# Fitting a minibinder to a ginger aspartic proteinase

An exposed strand offers backbone hydrogen bonds to almost any partner, so a binder must also match the mixed greasy and charged side chains around it. That is the problem posed by this site on the nepenthesin-2-like aspartic proteinase of Zingiber officinale.

Target sequence: MLRGGDASRLFLGRGKQIVTGKTTVTPLMTQDGFNAVQLNTISIPDEFDILLTRRSKLGAGNIIFDSGTVMTMLNTQVVDQLVRALTDYISLPTVKTGEYKLCFNVSSTEQEEQLPGLWFSFAGTLGNFRVSPDNLFRWYSDQVKCMVILGTSGTQIFGNIMQPDVLVGHDLDKMELTIIDKRCIDLYNPQ

Starting binder, 63 residues: MRKFYYLKLSKTPKAVYFFFSKNILLDPNSKKGKKLMELIEKKIEEFLKSKDEYKEYELKPED

The predicted pose of the binder on its target:
Amino acid sequence: MLRGGDASRLFLGRGKQIVTGKTTVTPLMTQDGFNAVQLNTISIPDEFDILLTRRSKLGAGNIIFDSGTVMTMLNTQVVDQLVRALTDYISLPTVKTGEYKLCFNVSSTEQEEQLPGLWFSFAGTLGNFRVSPDNLFRWYSDQVKCMVILGTSGTQIFGNIMQPDVLVGHDLDKMELTIIDKRCIDLYNPQ
Amino acid sequence: MRKFYYLKLSKTPKAVYFFFSKNILLDPNSKKGKKLMELIEKKIEEFLKSKDEYKEYELKPED
Repeated sequence: MLRGGDASRLFLGRGKQIVTGKTTVTPLMTQDGFNAVQLNTISIPDEFDILLTRRSKLGAGNIIFDSGTVMTMLNTQVVDQLVRALTDYISLPTVKTGEYKLCFNVSSTEQEEQLPGLWFSFAGTLGNFRVSPDNLFRWYSDQVKCMVILGTSGTQIFGNIMQPDVLVGHDLDKMELTIIDKRCIDLYNPQ
Repeated sequence: MRKFYYLKLSKTPKAVYFFFSKNILLDPNSKKGKKLMELIEKKIEEFLKSKDEYKEYELKPED
């Protein structure tokens, strides 16, 4: 069902879910009616780690998963570090484009393959999630691809532009957020 | 202040799972995105008023 369709789906309540393979699980926290989690690190293994500030209050997360916000929004200082790290890592020309923080000139398939994914390390022993290059960079124009992460001085948001092709579950009984790669969803059949 | 288009925790059922295909982007500032958000909120409200323990919906902006 989920593997062959291009349809978006909404699952309400708890059925009998069968989940195999790569599953990300992290504690879910309530913050003023938002579904918040704790993001600790954004990284490319063996290249760089960018540490995010933990909130001082116990139980409060530092980022919300929001299906109603397109762009991912991170603290401006975090975004500045990420832009510097990715610019050093990616050997492509940068292009100033609109309100985006980082865009590259991409004129070939070989150049496109230089664009990396990013590991988002959420709290918990199963909290690691890789955002694919296709979910991290989007075409702005024929030869310009842009990172979909913007800066904010306010609330950090994991936007829905980085959520395609995964199942994102907000479990208020277990107080857990779950992210399941569609290729690892063997049989999401809740009957 | 910019409004965030979000599903409030107090209106979320015990578990909510979203799967978005790569070809459908939920943009609350677009006409299609606003209709999709309204559909999601409507389905959640209907589910909370029902006695059902589980429901699954295909999300199409025209529905």

The binder's first strand pairs with target residues 9–13 and 168–170, and its second with target residues 8–12. Each variant is compared with the parent, the best design so far. All structures and outcomes here are computed predictions, untested by experiment.

## V16A

What happens when a first-strand valine shrinks to alanine? The substitution is predicted to be harmless, and the parent stays. Alanine gives up contact with target L12 but keeps the backbone hydrogen bond to target H170, suggesting that this side-chain contact is dispensable.

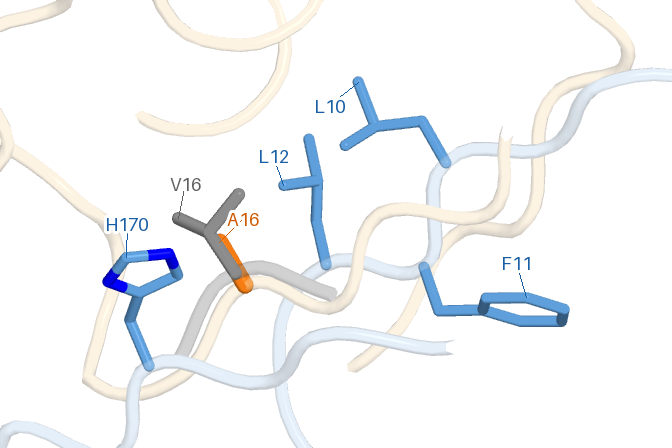
V16A beside target L12 and H170, with the old side chain gray, the new one orange and target residues blue, as in all close-ups. These views use one predicted model apiece and draw its polar contacts as dashes; the text follows the consensus of the predictions, so the two can differ.

## I24Q and F47L

How does a polar loop residue fare with a smaller helix residue? Predicted binding is weaker, so neither is kept. Glutamine hydrogen-bonds to the backbone of target S8, which isoleucine only grazed. Leucine retains target L12 but loses G13, and binder E53 loses its backbone bond to target R14. Those losses may outweigh the new bond.

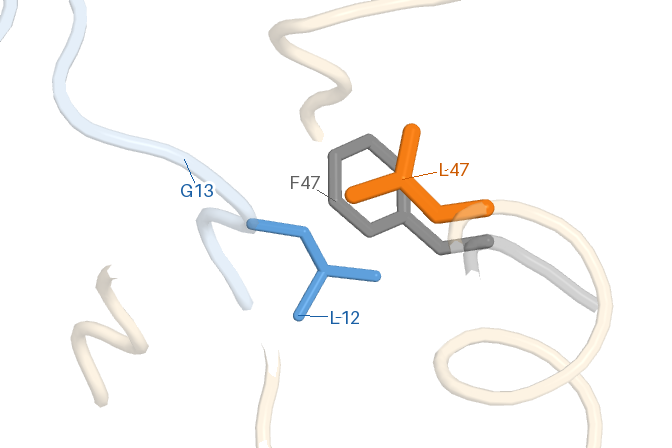
F47L with target L12 and G13.

## F18L and I40L

Can leucine serve at both a strand and a helix position? The calculation shows no real change, and the parent stands. Binder L18 keeps target L10 and the backbone bond to V168 but loses H170. Binder L40 rests against target L10 more fully than isoleucine did, possibly compensating.

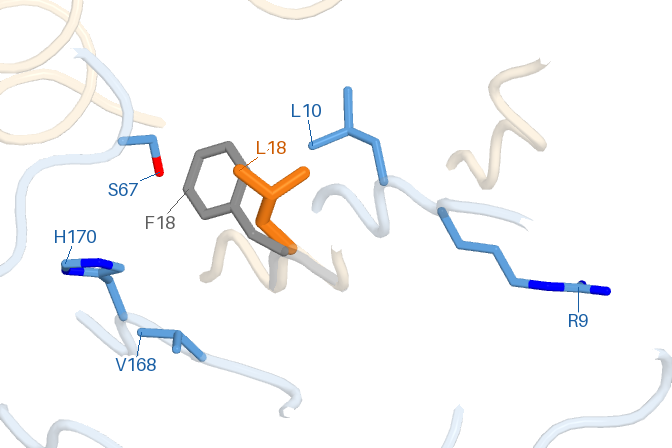
F18L with target L10, V168 and H170.

## L59S

What does serine do in place of a second-strand leucine? It brings a predicted loss and is dropped. The backbone bond to target S8 survives, but packing against S8, R9 and L10 disappears. Strand pairing here seems to benefit from a side chain that covers it.

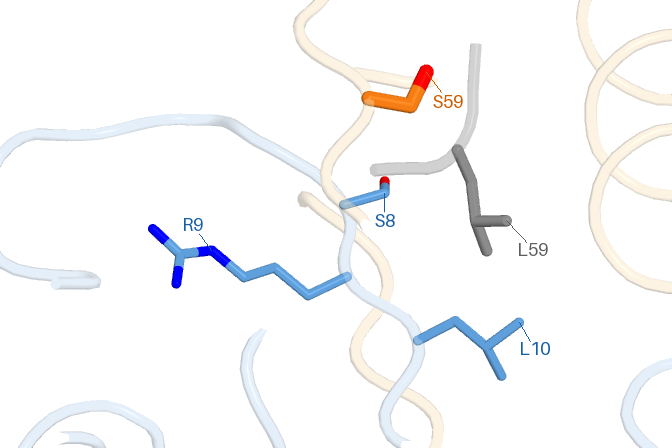
L59S with target S8, R9 and L10.

## Y6Q and E56G

What follows from replacing a loop tyrosine and a strand glutamate? The calculation strongly disfavors the pair, which is discarded, and cannot place the binder reliably. In the parent, Y6 touches target F34, while E56 lies against target F11 and forms a salt bridge with R9. Glycine cannot make that bridge and tends to destabilize strands, though either substitution could be responsible.

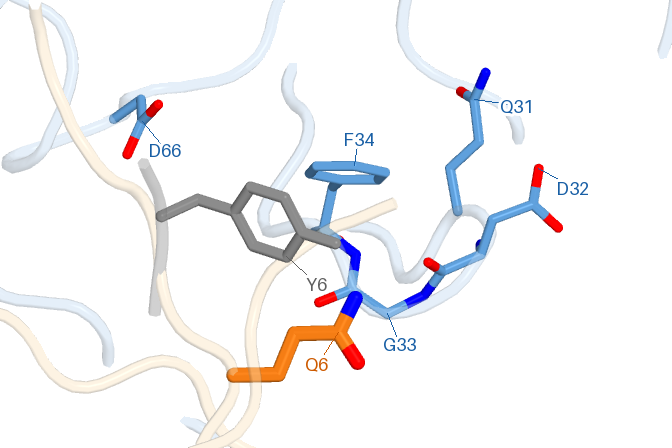
Y6Q, with the variant overlaid on the parent's pose, near target F34 and D66.

## I24H

How does histidine do at loop position 24? Predicted binding is stronger, and this variant becomes the parent. Histidine hydrogen-bonds to target S8, where isoleucine offered only a glancing touch, and binder E58 gains a salt bridge to target R9. A polar partner plausibly suits serine, although the earlier variant with glutamine shows that a hydrogen bond here guarantees nothing.

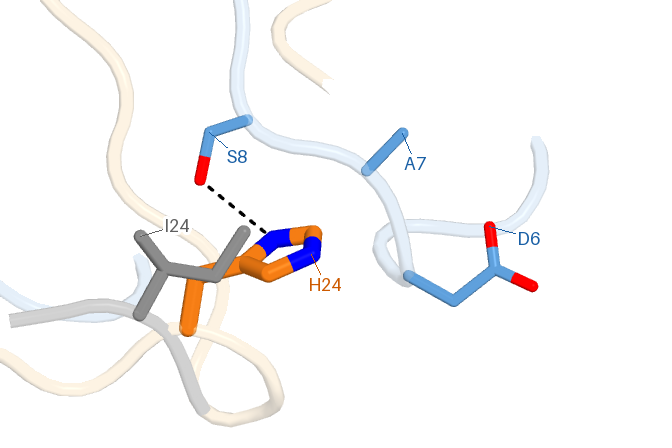
I24H with target D6, A7 and S8.

## L7P and Y57F

What comes of adding a loop proline and removing a tyrosine hydroxyl? Together they are predicted to be harmless, and the parent is retained. Proline loses leucine's faint contact with target F34. Binder F57 keeps target L12 and the backbone bond to L10, but no longer packs against L10. Neither lost contact appears essential.

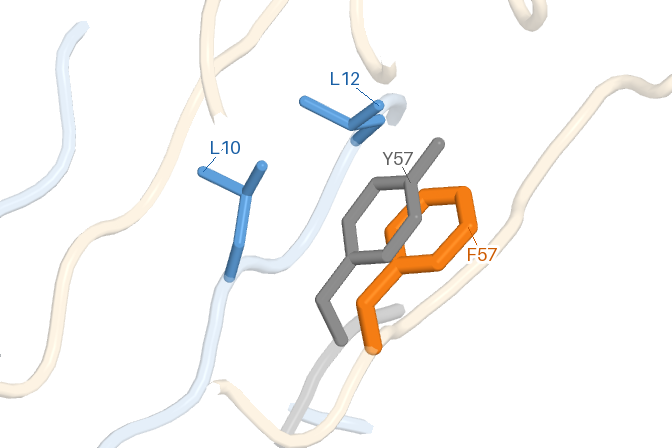
Y57F with target L10 and L12.

## A15V and E53K

What about a larger strand residue and a reversed loop charge? The pair gives a predicted gain, and both are carried forward. Valine keeps alanine's backbone bond and contact with target G13 while reaching R14 and D171. Lysine, like glutamate, only skims target residues 12–14. The contacts point toward valine, which also suits strands, but the charge change may contribute.

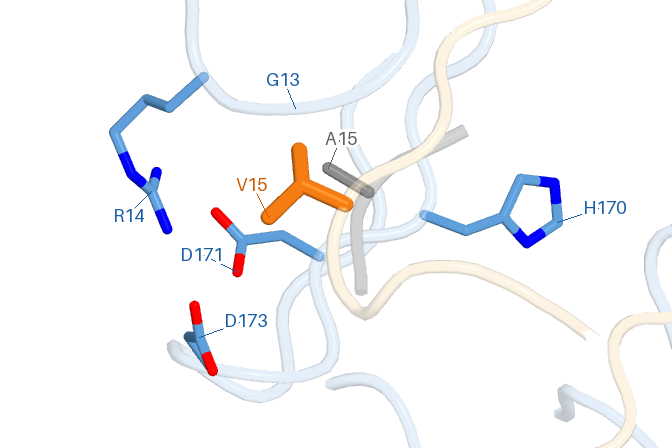
A15V with target G13, R14 and D171.

## F19H and Y57F

How does a first-strand histidine combine with phenylalanine at 57? The calculation favors this variant, making it the new parent. Binder H19 keeps the backbone bond to target R9 and contact with V166, L167 and K182. It leaves target L2 and D165, reaches C184 and Y188, and hydrogen-bonds to Y188 and the K182 backbone.

Binder F57 retains its backbone bond to target L10 but loses packing against L10 and L12. Since Y57F was in an earlier neutral pair, histidine's polar ring is the likelier cause, though it is not tested alone.

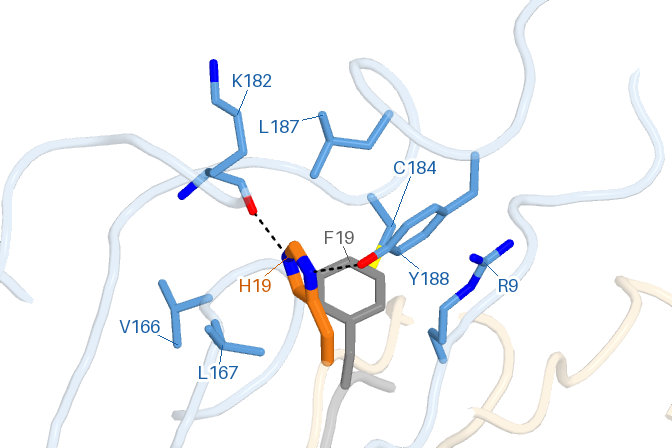
F19H with target V166, L167, K182, C184 and Y188.

## F18T and Y54D

What if small polar residues replace two aromatics? Predicted binding is much weaker, and the parent stays. Threonine keeps the backbone bond to target V168 but loses L10 and H170. Aspartate still touches target R14 and G15, adding G13. The earlier leucine at 18 retained target L10, so uncovering that greasy residue is a plausible cost, with Y54D's share unknown.

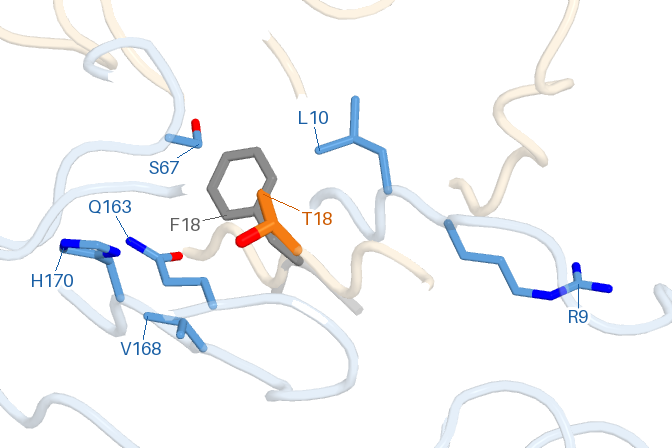
F18T with target L10, V168 and H170.

## F4H and K55L

How do histidine near the N-terminus and leucine in the second strand fare? Predicted binding is essentially unchanged, so neither is adopted. Position 4 loses its contact with target S67, while position 55 adds packing to its backbone bond with target L12. The effects may be minor or may cancel.

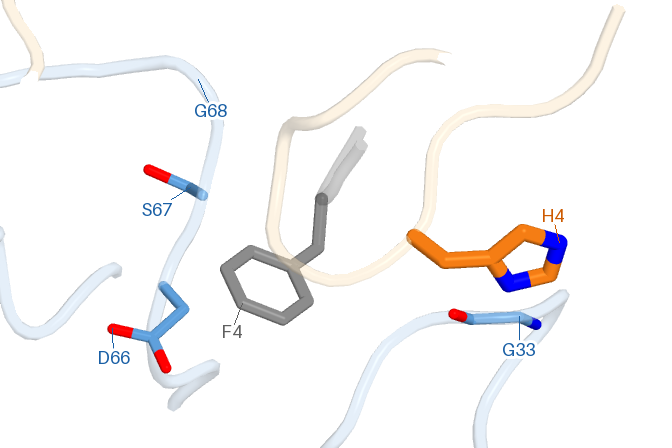
F4H with target D66, S67 and G68.

## S21R and K22F

What happens with bulkier residues just after the first strand? The result is a large predicted loss, and both are rejected. Arginine trades serine's hydrogen bonds to target S8 and the D6 backbone for a bond to the G5 backbone and a salt bridge with D165, keeping its own backbone bond to S8.

Phenylalanine loses lysine's bridge to target D165 and only brushes P164. Binder H19 also loses its side-chain hydrogen bonds, suggesting that the disturbance spreads.

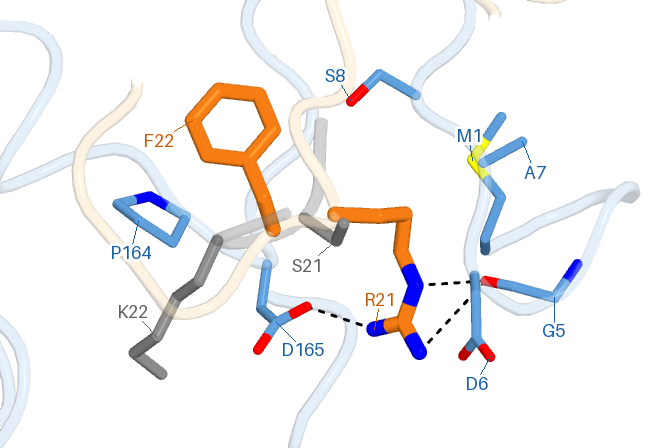
S21R and K22F with target G5, D6, S8, P164 and D165.

## K55R and L59I

What do two conservative second-strand substitutions do? They are predicted to be very harmful, and the parent remains. Both keep their backbone bonds, to target L12 and S8 respectively, and isoleucine still touches S8. These local contacts do not explain the result, though binder H19 loses target Y188.

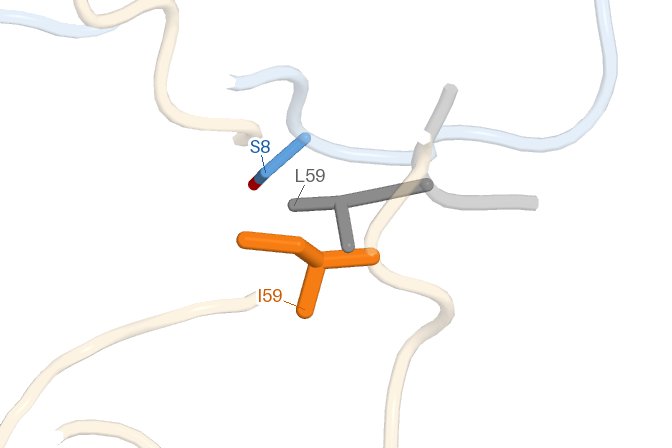
L59I with target S8.

## Y54Q and L59A

Can glutamine and alanine stand in near the ends of the second strand? The pair is heavily disfavored by the calculation and set aside, with no trustworthy binding arrangement. In the parent, Y54 lies against target R14 and G15, and L59 against S8. Alanine may repeat serine's lack of cover at 59, but the substitutions cannot be separated.

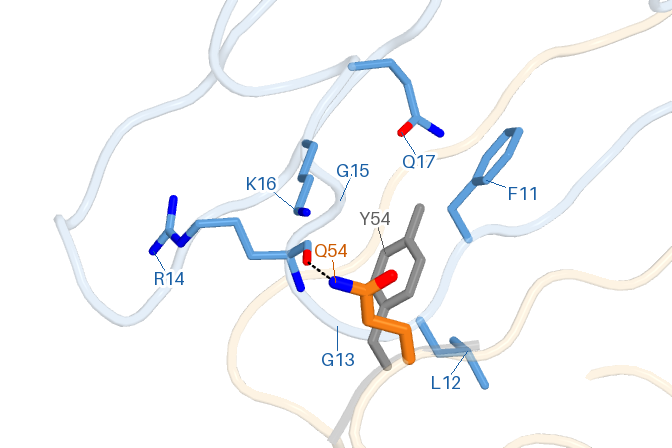
Y54Q with target R14 and G15.

## S21G and L26V

What is the effect of trimming two loop side chains? Predicted binding falls sharply, so neither is kept. Glycine retains the backbone bond to target S8 but loses serine's other bonds and its contact with D6 and C184. Valine loses leucine's contact with target S67 and backbone bond to N160. Both changes may loosen the loop.

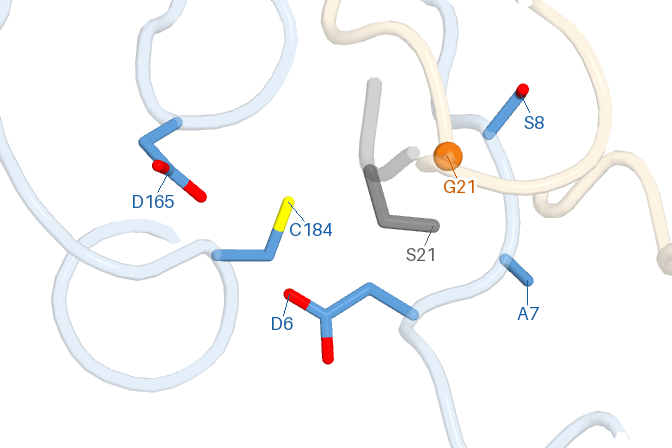
S21G with target D6, S8 and C184.

## K14H and I40V

How do histidine before the first strand and valine in the helix perform? They give a large predicted loss, leaving the parent in place. Histidine loses lysine's backbone bond to target L172 and only grazes D173, an acid better matched by a positive charge. Valine improves contact with target L10, while binder H19 loses target Y188. The lost anchors may explain the drop.

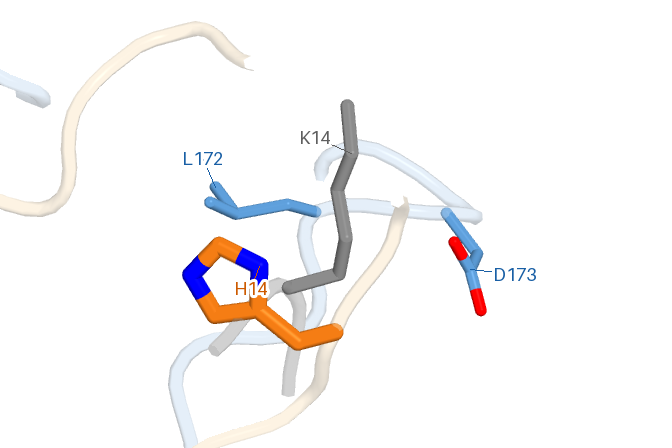
K14H with target L172 and D173.

## L7E and K53I

What happens when two peripheral loop residues change charge? Predicted binding is far weaker, and the variant is discarded. Position 7 has no lasting target contact either way, and position 53 still only skims target residues 12–14. Binder H19 loses target Y188 and its packing against K182, but the contacts do not show why.

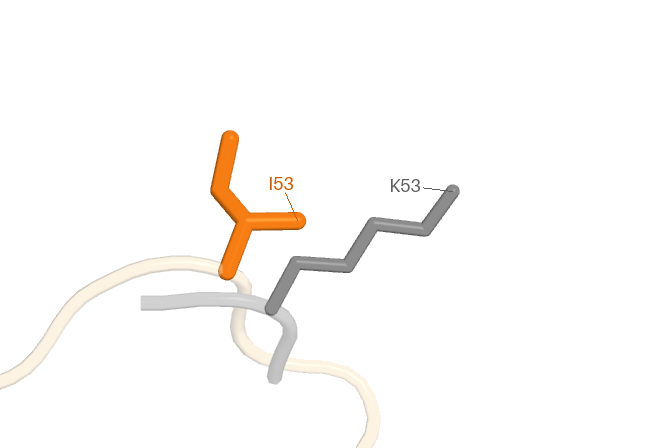
K53I, with no target residue close enough to be drawn.

## P28L

What does leucine do in place of a loop proline? The substitution is predicted to be very harmful and is not adopted. Proline only grazed target G68 and V70, whereas leucine touches G68 and forms a backbone bond with it. Yet binder H19 again loses target Y188 and its packing against K182. Proline's rigidity may help hold the loop in a useful shape.

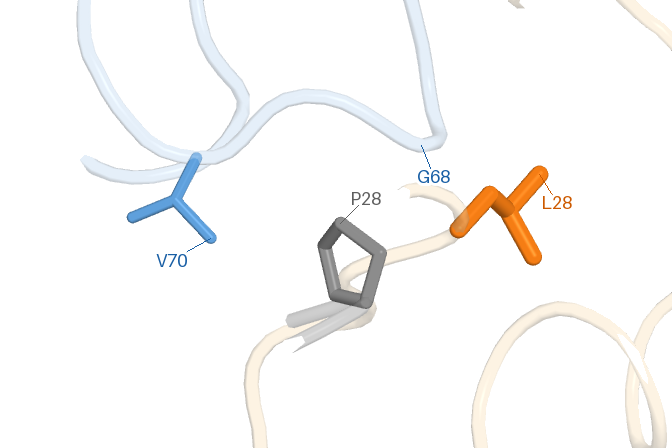
P28L with target G68 and V70.

## The resulting design

The best design carries A15V, F19H, I24H, E53K and Y57F. Its predicted binding is much stronger than the starting binder's, and its interface is modelled with confidence.

Final sequence: MRKFYYLKLSKTPKVVYFHFSKNHLLDPNSKKGKKLMELIEKKIEEFLKSKDKYKEFELKPED

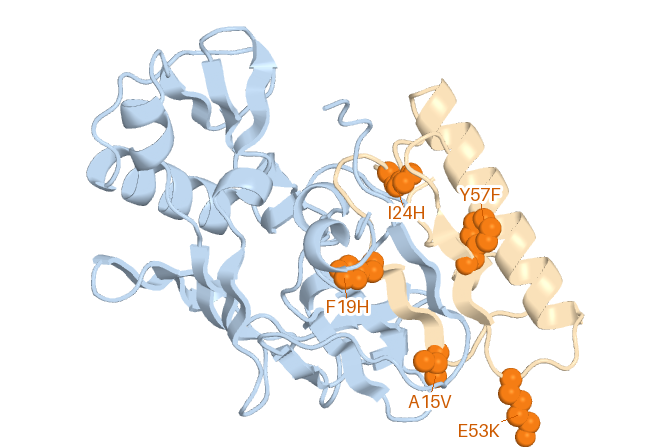
The final complex, with the target pale blue, the binder pale orange and side chains that differ from the start as orange spheres.

## What this target wants

The predictions favor backbone pairing through binder positions 14–20 and 55–59, with hydrophobic cover for target L10 and L12. That means phenylalanine or leucine at 18, leucine at 59 and probably phenylalanine at 47. Valine appears to suit 15.

At the polar margins, they favor histidine at 24 for target S8, and histidine at 19 for target Y188 and the K182 backbone. They also support keeping binder S21 beside target D6 and S8, K22 against target D165, E56 against target R9, and K14 and Y54 beside the strands, although this evidence comes from paired substitutions.

Binder positions 4, 16 and 57 look more tolerant. The calculation argues against shrinking L59, replacing P28 with leucine, or remodelling positions 21 and 22. Several large predicted losses coincide with binder H19 losing target Y188, so an added contact is best judged alongside what it disturbs elsewhere.